The target is the quinol monooxygenase YgiN from Nannocystis.

Target sequence: MTTAHDHVHVVATLQAHPDHVAELAALLGELARTSRKQPGNLRFDVHQQSSNPNQLITIEHWDGPASVDAHMTSPHVGEVLGKLGPLLAAPPQIVRYSQIA

Starting nanobody, numbered sequentially along its chain: DVQLVESGGGLVQPGGSLRLSCAASGFTFRDYYIGWFRQAPGKEREFIGAISWRFGTKFYAVSVKGRFTISRDNSKNTLYLQMNSLRPEDTAVYYCAAWDIGYSPNGEADYWGQGTLVTVSS

Backbone model:
């Protein structure tokens, strides 16, 4: 049972190695498509920073903490994380938010 | 009780190699990154590399990719940093650190070791 105040928004920040931006973007596009099919996913969008093309973010909306936790521990996220390593200059920074307005 | 203990620092000549160890204890590794940062005198702390413990995914900063390699020994809960082709600008105190996957309220690691000094000099 979930309510609107239980919803979780997530922003993940990804720093690409300069030579791998296009590959990172393609992989995140695949992740977005599969993540939108996950139980409890309400939104999963990928954006590129306007003045730093090496930085991409996800903007995510989930119906509760359990859905986010299930997503983060799922085999498909594990597979994507394995492919991300060579493309990134740092681990993804993942931050959860509650909507206030 | 989480502990991270670094060892293996020392004096090395430019072009040389050195291997650092980080012994980790006191936490489950399932949902953690563990890795290395360094801080040279007068500079900000710099991310070097990390591994996602559960999946083994490795990440390297641009400055060290191709020269430094992270590995681990699961039987000893130990993380290694192999540093090759060392340069004077690699001189720093090297810290082992750990942080939770998915939680980063301040963008800093949750746990830090005390550091081990690496000096690269002729």
């Amino acid at each position: 049972m979930t309510t609107a105040h239980d919803h979780v928004h997530v922003v993940a920040t990804l720093q690409a190695h300069p030579d791998h931006v296009a590959e990172l973007a393609a992989l995140l596009g695949e992740l977005a498509r599969t993540s939108r099919k996950q139980p409890g996913n309400l939104r999963f969008d990928v954006h590129q920073q306007s003045s730093n093309p090496n930085q991409l973010i996800t903007i995510e909306h989930w119906d509760g903490p359990a859905s986010v936790d299930a997503h983060m521990t799922s085999p498909h996220v594990g597979e994507v994380l394995g492919k991300l390593g060579p493309l990134l200059a740092a681990p993804p920074q993942i931050v959860r938010y509650s909507q206030i307005a | 009780d989480v502990q991270l203990v670094e060892s293996g620092g020392g004096l090395v000549q430019p072009g040389g190699s050195l291997r650092l160890s980080c012994a980790a204890s006191g936490f489950t590794f399932r949902d953690y990154y563990i890795g290395w940062f360094r801080q040279a005198p007068g500079k900000e702390r710099e991310f070097i590399g990390a591994i996602s413990w559960r999946f083994g995914t490795k990440f390297y900063a641009v400055s060290v990719k191709g020269r430094f390699t992270i590995s681990r020994d699961n039987s000893k809960n130990t993380l290694y940093l192999q540093m090759n082709s060392l340069r004077p600008e690699d001189t720093a105190v090297y810290y082992c650190a750990a942080w939770d996957i998915g939680y980063s309220p301040n963008g800093e690691a949750d746990y830090w070791g005390q550091g081990t000094l690496v000096t690269v000099s002729s």

The structures, and whether each mutation strengthens, weakens or maintains binding, are computed rather than measured.

## Round 1: Position 33

What does Tyr33Asn do in the nanobody's first binding loop, CDR1? The variant is expected to be a much weaker binder than the starting design, our first baseline. Tyr33 rests against the target's Pro91, whereas the asparagine version has no reliably predicted binding position. Aromatic rings pair well with proline, and a short amide probably cannot supply that surface.

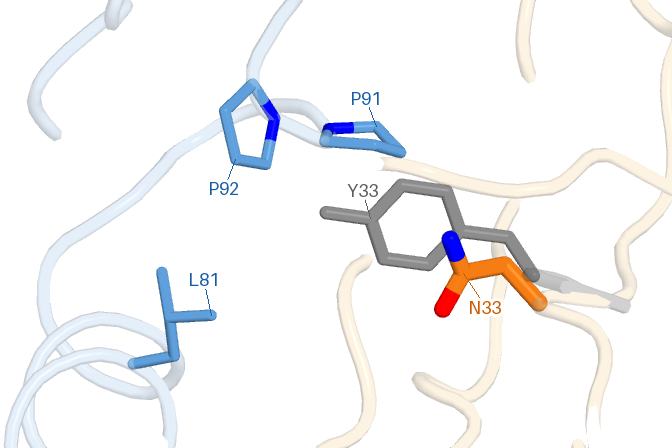
Tyr33Asn, with the old side chain in gray, the new one in orange, and target residues Leu81, Pro91 and Pro92 in blue. Here and below, any dashes link polar atoms that lie close in one sampled model; only those that persist from model to model count as bonds in the text.

## Round 2: Position 99

How does Trp99Phe, an aromatic swap in CDR3, fare? A weaker binder is expected, so tryptophan stays. Trp99 also lies against the target's Pro91, and with phenylalanine the modelled complex becomes uncertain. The smaller ring may cover too little of the proline.

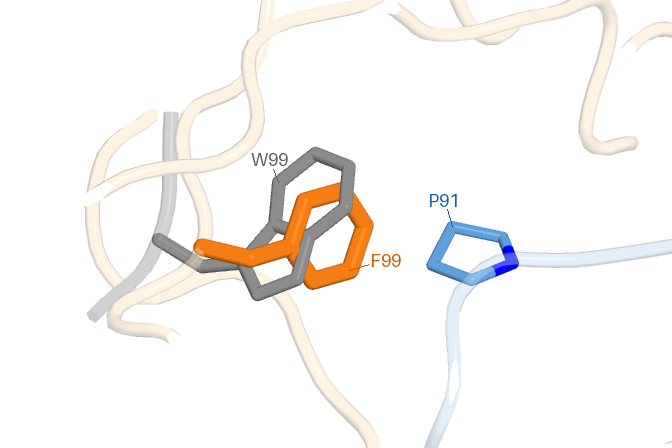
Trp99Phe beside the target's Pro91.

## Round 3: Position 31

What happens with Asp31Pro in CDR1? This design is expected to be a stronger binder and becomes the baseline. Asp31 only grazes the target's Thr73, and the proline makes no lasting contact of its own.

The differences lie elsewhere. The binder's Tyr32 now meets target Met72 and its Phe55 reaches target Thr73, while its Tyr103 leaves target Arg96. Proline restricts the backbone, so it may favor a loop shape that presents nearby rings to the target's helix.

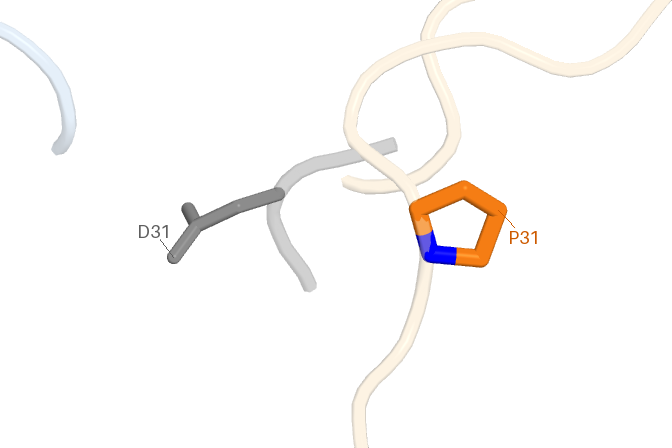
Asp31Pro, with the old binder laid onto the new pose and no target residue close enough to draw.

## Round 4: Position 55

Does the larger ring of Phe55Trp make a difference in CDR2? Predicted binding is about the same, and the baseline keeps phenylalanine. Either ring lies against the target's Thr73, Gly78 and Leu81. The extra bulk finds no new partner, suggesting that phenylalanine already covers the useful surface.

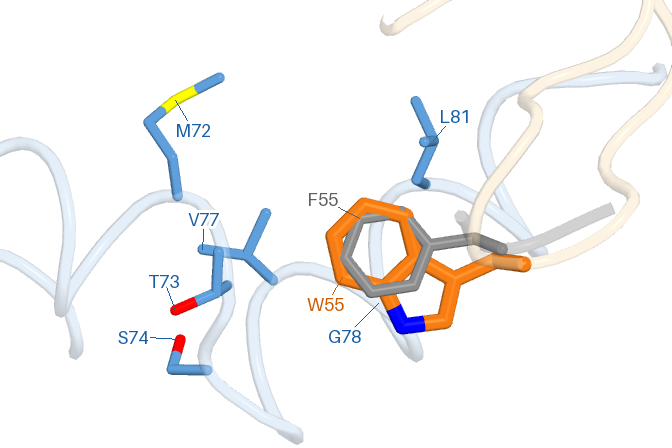
Phe55Trp among target residues Met72, Thr73, Ser74, Val77, Gly78 and Leu81.

## Round 5: Position 59

What comes of Phe59Gly in CDR2? The result is expected to be a far weaker binder. Phe59 nestles among the target's Leu81, Gly85, Leu88, Ala90, Pro91 and Pro92, a largely nonpolar patch where a helix runs into a loop. With glycine, no dependable complex emerges, plausibly because there is no side chain left to cover that patch.

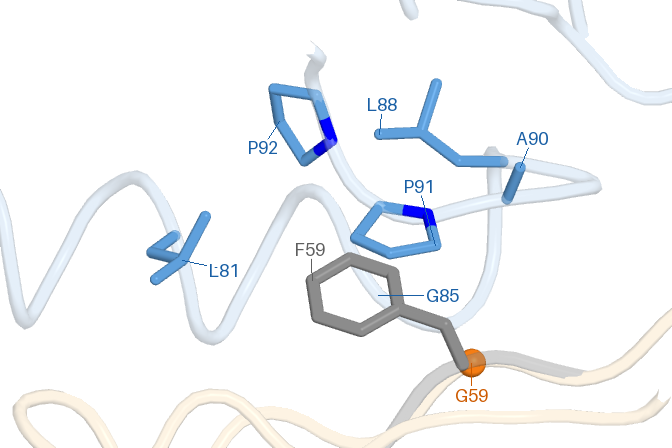
Phe59Gly laid onto the earlier design's pose, with target residues Leu81, Gly85, Leu88 and Ala90 to Pro92.

## Round 6: Threonine at 33

How does Tyr33Thr compare with the baseline? It is expected to bind much more weakly. The baseline's Tyr33 presses against target Pro91 and Pro92 and hydrogen-bonds to the latter's backbone, while the threonine variant cannot be placed with confidence. Like asparagine, threonine can form hydrogen bonds, but it probably lacks the reach and flat face needed here.

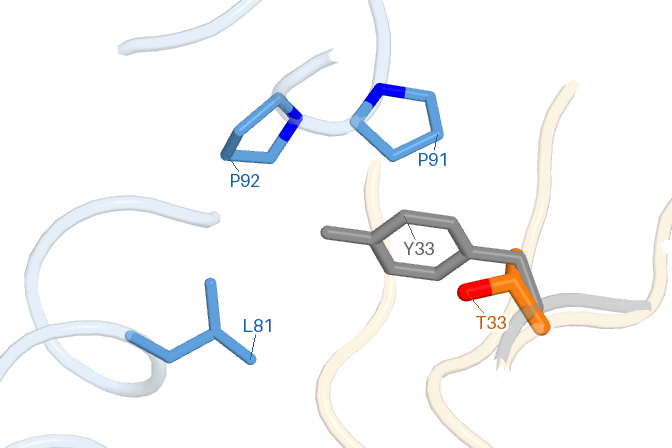
Tyr33Thr laid onto the earlier design's pose, near target Leu81, Pro91 and Pro92.

## Round 7: Position 57

What is the effect of Thr57Ser, a difference of one methyl group in CDR2? The prediction is a much weaker binder. Thr57 fits against the target's Leu81 and Gly82, and serine trades that fit for a hydrogen bond to the Gly82 backbone. The binder's Tyr32 also loses target Met72, and its Phe59 loses target Leu81. The methyl group may help seat the nanobody on the helix.

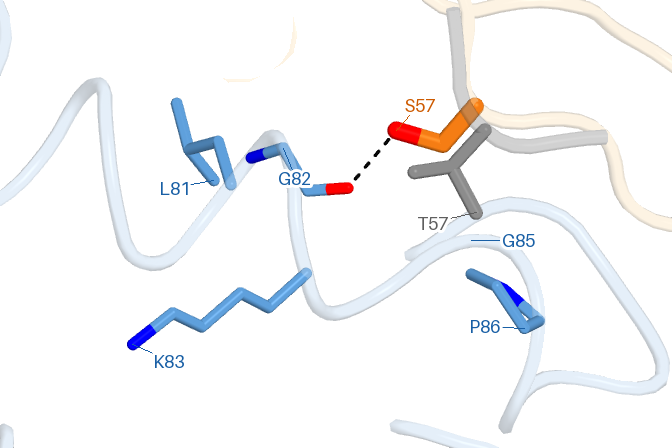
Thr57Ser, with the old binder laid onto the new pose, near target Leu81, Gly82, Lys83, Gly85 and Pro86.

## Round 8: Isoleucine at 59

Can Phe59Ile supply what this CDR2 position needs? No, the variant is expected to be a far weaker binder. The ring's contacts around the target's Leu88 and Pro91 give way to an uncertain binding arrangement. Isoleucine is hydrophobic too, so its shorter, branched shape is the likely problem.

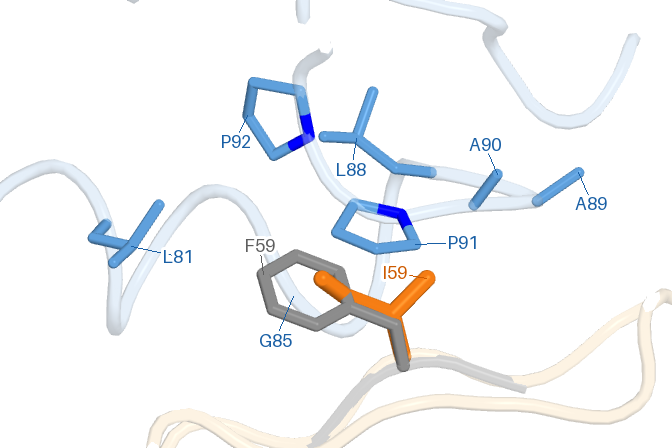
Phe59Ile laid onto the earlier design's pose, with target Leu81, Gly85 and Leu88 to Pro92.

## Round 9: Histidine at 59

What about a different ring, with Phe59His? Again, a much weaker binder is expected. Where phenylalanine spans the target's helix and loop, histidine yields no trustworthy placement. A flat ring alone seems insufficient, and this one may be too small and polar for the target's leucines and prolines.

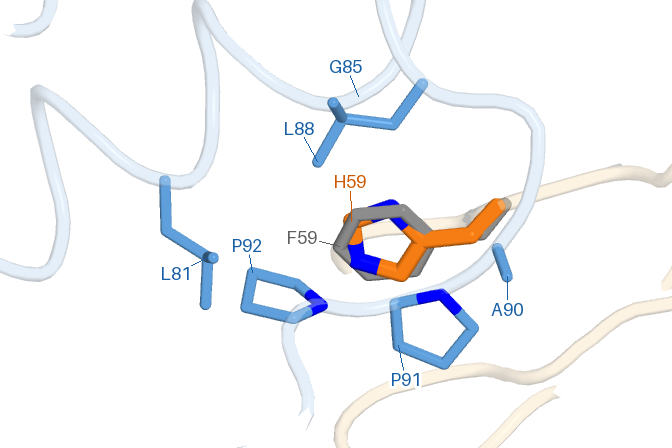
Phe59His laid onto the earlier design's pose, with target Leu81, Gly85, Leu88 and Ala90 to Pro92.

## Round 10: Histidine at 57

How does CDR2 respond to Thr57His? This version is expected to be a weaker binder. Histidine keeps threonine's contacts with target Leu81 and Gly82 and adds hydrogen bonds to the target backbone at Gly78 and Gly82.

However, the binder's Phe59 parts from target Leu81, and its Lys65 loses a hydrogen bond to the backbone of target Pro86. As with serine, a local gain comes with losses nearby, suggesting that threonine's size suits the wider fit.

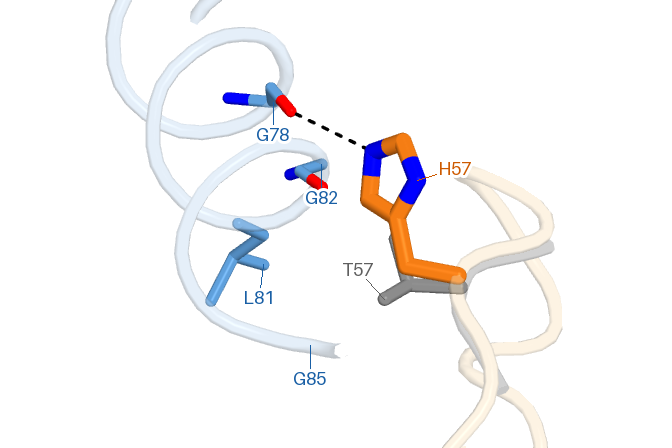
Thr57His alongside the target's Gly78, Leu81, Gly82 and Gly85.

## Round 11: Positions 33, 59 and 101

What does Tyr33Met + Phe59Ile + Ile101Tyr, one mutation in each binding loop, produce? The combination is expected to be a far weaker binder. In the baseline, Tyr33 and Phe59 both meet target Pro91 and Pro92, and Ile101 touches target Ile94. The variant's contacts cannot be reliably assigned. Phe59Ile is already damaging alone, so this says little about the other two mutations.

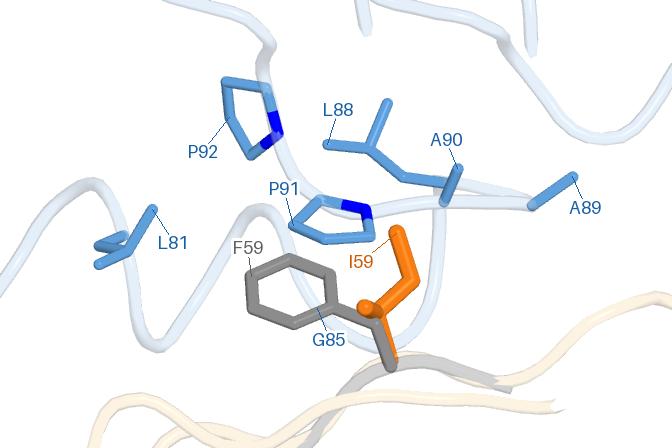
Phe59Ile from the combined variant, laid onto the earlier design's pose, with target Leu81, Gly85 and Leu88 to Pro92.

## Round 12: Position 50

What follows from Ala50Leu at the start of CDR2? Binding is expected to be much weaker. Ala50 tucks its methyl group against the target's Pro91, and the leucine variant finds no convincing fit. The binder's Tyr33, Phe47, Phe59 and Trp99 already gather around that proline, so a larger side chain may crowd them.

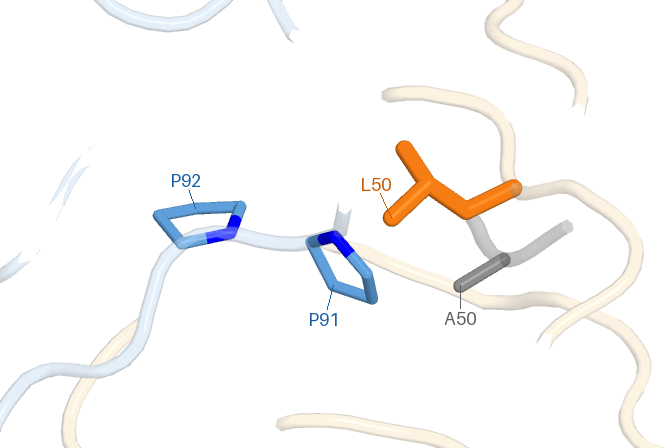
Ala50Leu next to target Pro91 and Pro92.

## Round 13: Serine at 59

Where does Phe59Ser leave the design? It is expected to be a much weaker binder. Phenylalanine's broad contact, from target Leu81 to Pro92, is replaced by a complex too uncertain to interpret. Together with glycine, isoleucine and histidine, small polar serine points to a need for a large, mostly nonpolar ring.

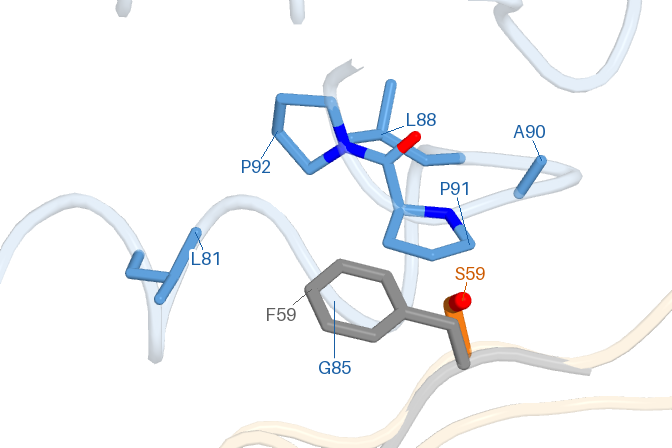
Phe59Ser laid onto the earlier design's pose, with target Leu81, Gly85, Leu88 and Ala90 to Pro92.

## Round 14: Position 102

Does Gly102Tyr in CDR3 change the picture? The variant is expected to bind about as well as the baseline, and glycine stays. Gly102 only skims the target strand at Ile94, Val95 and Arg96. Tyrosine lies against that strand's Ile94 and Arg96 and hydrogen-bonds to the arginine. The contacts do not explain why this brings no benefit.

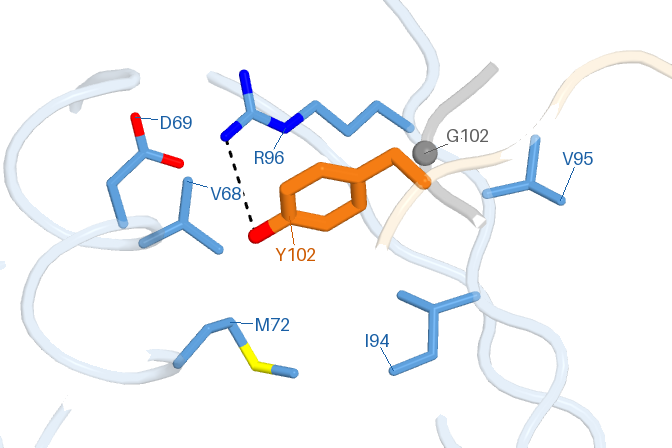
Gly102Tyr with target residues Val68, Asp69, Met72 and Ile94 to Arg96.

## Round 15: Positions 52, 59 and 101

How does Ser52Arg + Phe59Ile + Ile101Phe play out across CDR2 and CDR3? A far weaker binder is expected. The baseline's Ser52 brushes target Leu81, its Phe59 covers the nonpolar patch, and its Ile101 meets target Ile94. No clear binding position is predicted after the changes. Phe59Ile could be enough to account for this, and the effects of its companions cannot be separated.

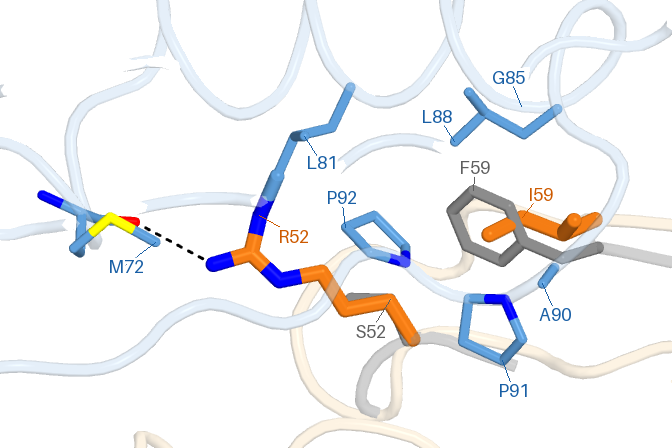
Ser52Arg + Phe59Ile near target Met72, Leu81, Gly85, Leu88 and Ala90 to Pro92.

## Round 16: Position 101

What does Ile101Trp do in CDR3? It is expected to give a stronger binder, and it joins Asp31Pro in the baseline. Isoleucine contacts the target's strand at Ile94, whereas tryptophan lies against the target's Asp69, Met72 and Thr73.

The binder's Tyr103 also gains contact with target Ala90, Pro91 and Gln93, while its Trp99 leaves that proline. The broad ring appears to encourage a different arrangement of CDR3, so the benefit may be spread along the loop.

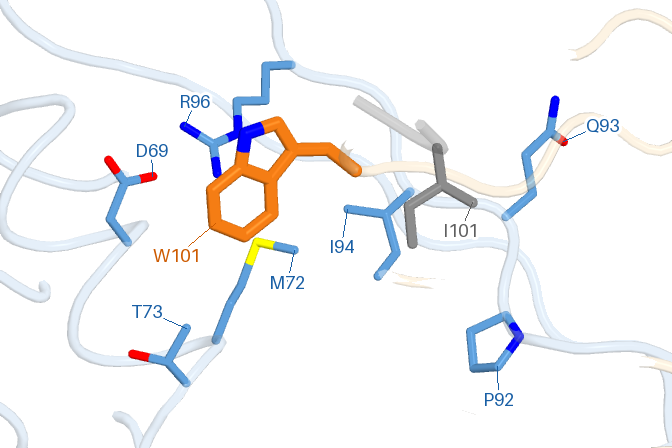
Ile101Trp with target residues Asp69, Met72, Thr73, Pro92 to Ile94, and Arg96.

## Round 17: Positions 59, 101 and 103

What happens with Phe59Tyr + Trp101Ile + Tyr103Lys? This design is expected to be a stronger binder still and becomes the baseline, with isoleucine back at 101. Tyr59 keeps the six-membered ring and its contacts with target Gly85, Leu88, Ala90, Pro91 and Pro92, though not Leu81. Ile101 gives up tryptophan's partners for target Ile94, now adding a hydrogen bond between their backbones. Lys103 drops tyrosine's contacts with target Ala90 and Pro91 and only grazes Gln93.

Elsewhere, the binder's Trp99 and Pro105 settle against target Pro91, and its Gly102 backbone hydrogen-bonds to target Gln93. Its Tyr32 lets go of target Met72, and its Ala50 leaves target Pro91. Closer pairing of CDR3 with the target strand may outweigh these losses, but no single mutation can take the credit.

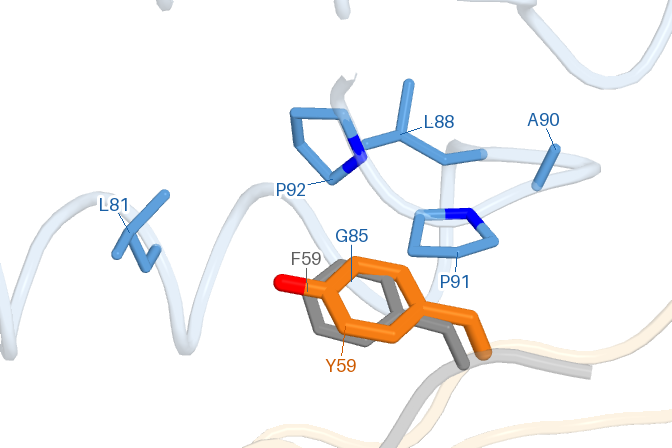
Phe59Tyr among target residues Leu81, Gly85, Leu88 and Ala90 to Pro92.

## Round 18: Position 105

How does Pro105Ala in CDR3 affect the design? The expectation is a much weaker binder. Pro105 sits against the target's Ala90 and Pro91, and with alanine the nanobody's placement becomes doubtful. Proline probably contributes both a nonpolar surface and a constraint on the loop's shape.

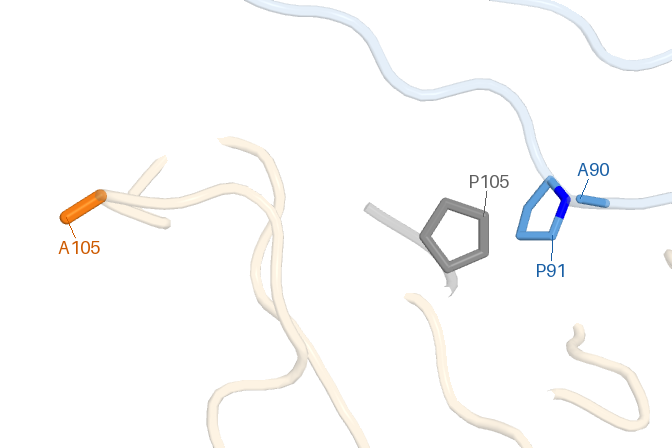
Pro105Ala laid onto the earlier design's pose, beside target Ala90 and Pro91.

## Round 19: Position 54

What does the switch from charged to neutral in Arg54Gln mean for CDR2? Expected binding is essentially unchanged, so arginine remains. Arg54 leans on the target's Thr73 and hydrogen-bonds to its backbone, while glutamine scarcely reaches it. Neither that bond nor the charge seems to contribute much.

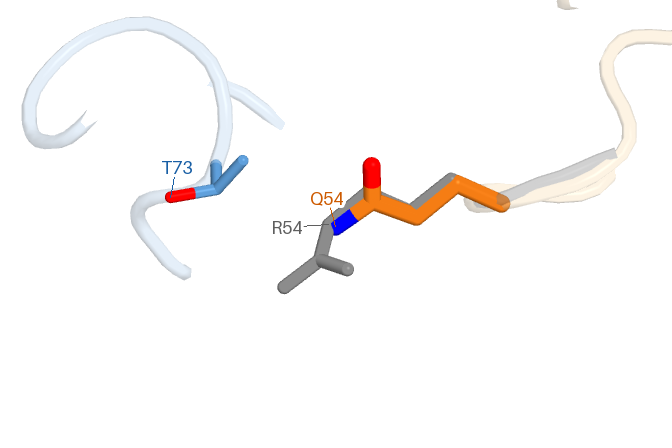
Arg54Gln next to the target's Thr73.

## The design and its lessons

The best design is the one from round 17, which differs from the start by Asp31Pro + Phe59Tyr + Tyr103Lys. It is expected to be a much stronger binder than the starting nanobody.

Final sequence: DVQLVESGGGLVQPGGSLRLSCAASGFTFRPYYIGWFRQAPGKEREFIGAISWRFGTKYYAVSVKGRFTISRDNSKNTLYLQMNSLRPEDTAVYYCAAWDIGKSPNGEADYWGQGTLVTVSS

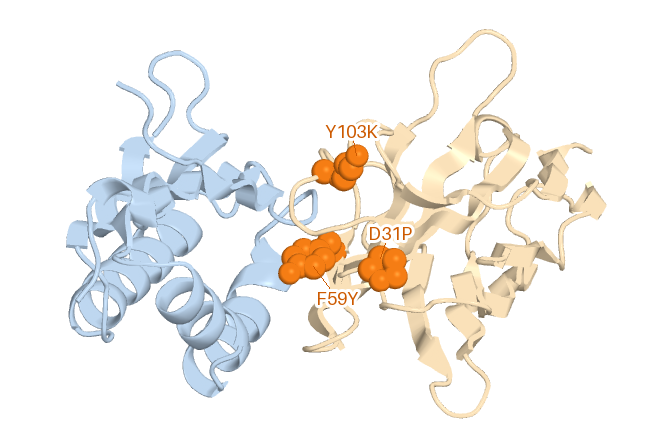
The whole final complex, with the target in pale blue, the binder in pale orange, and side chains that differ from the start as orange spheres.

The predictions favor a binder that surrounds the target's Ala90, Pro91 and Pro92 with rings. On the nanobody, that means tyrosine at 33, phenylalanine or tyrosine at 59, tryptophan at 99 and proline at 105, with the framework's Phe47 alongside. They also favor proline at 31, probably for loop shape, and threonine over serine or histidine at 57, although Thr57 is not among the final design's main contacts. Binder position 101 depends on context: tryptophan helps as a single mutation, while the best design pairs isoleucine with the target's Ile94.

Binder positions 54, 55 and 102 tolerate the replacements tried, and extra side-chain hydrogen bonds do not by themselves improve predicted binding. The changes to avoid are those that shrink or remove the rings around the target's Pro91, or crowd them with a bulky residue at binder position 50.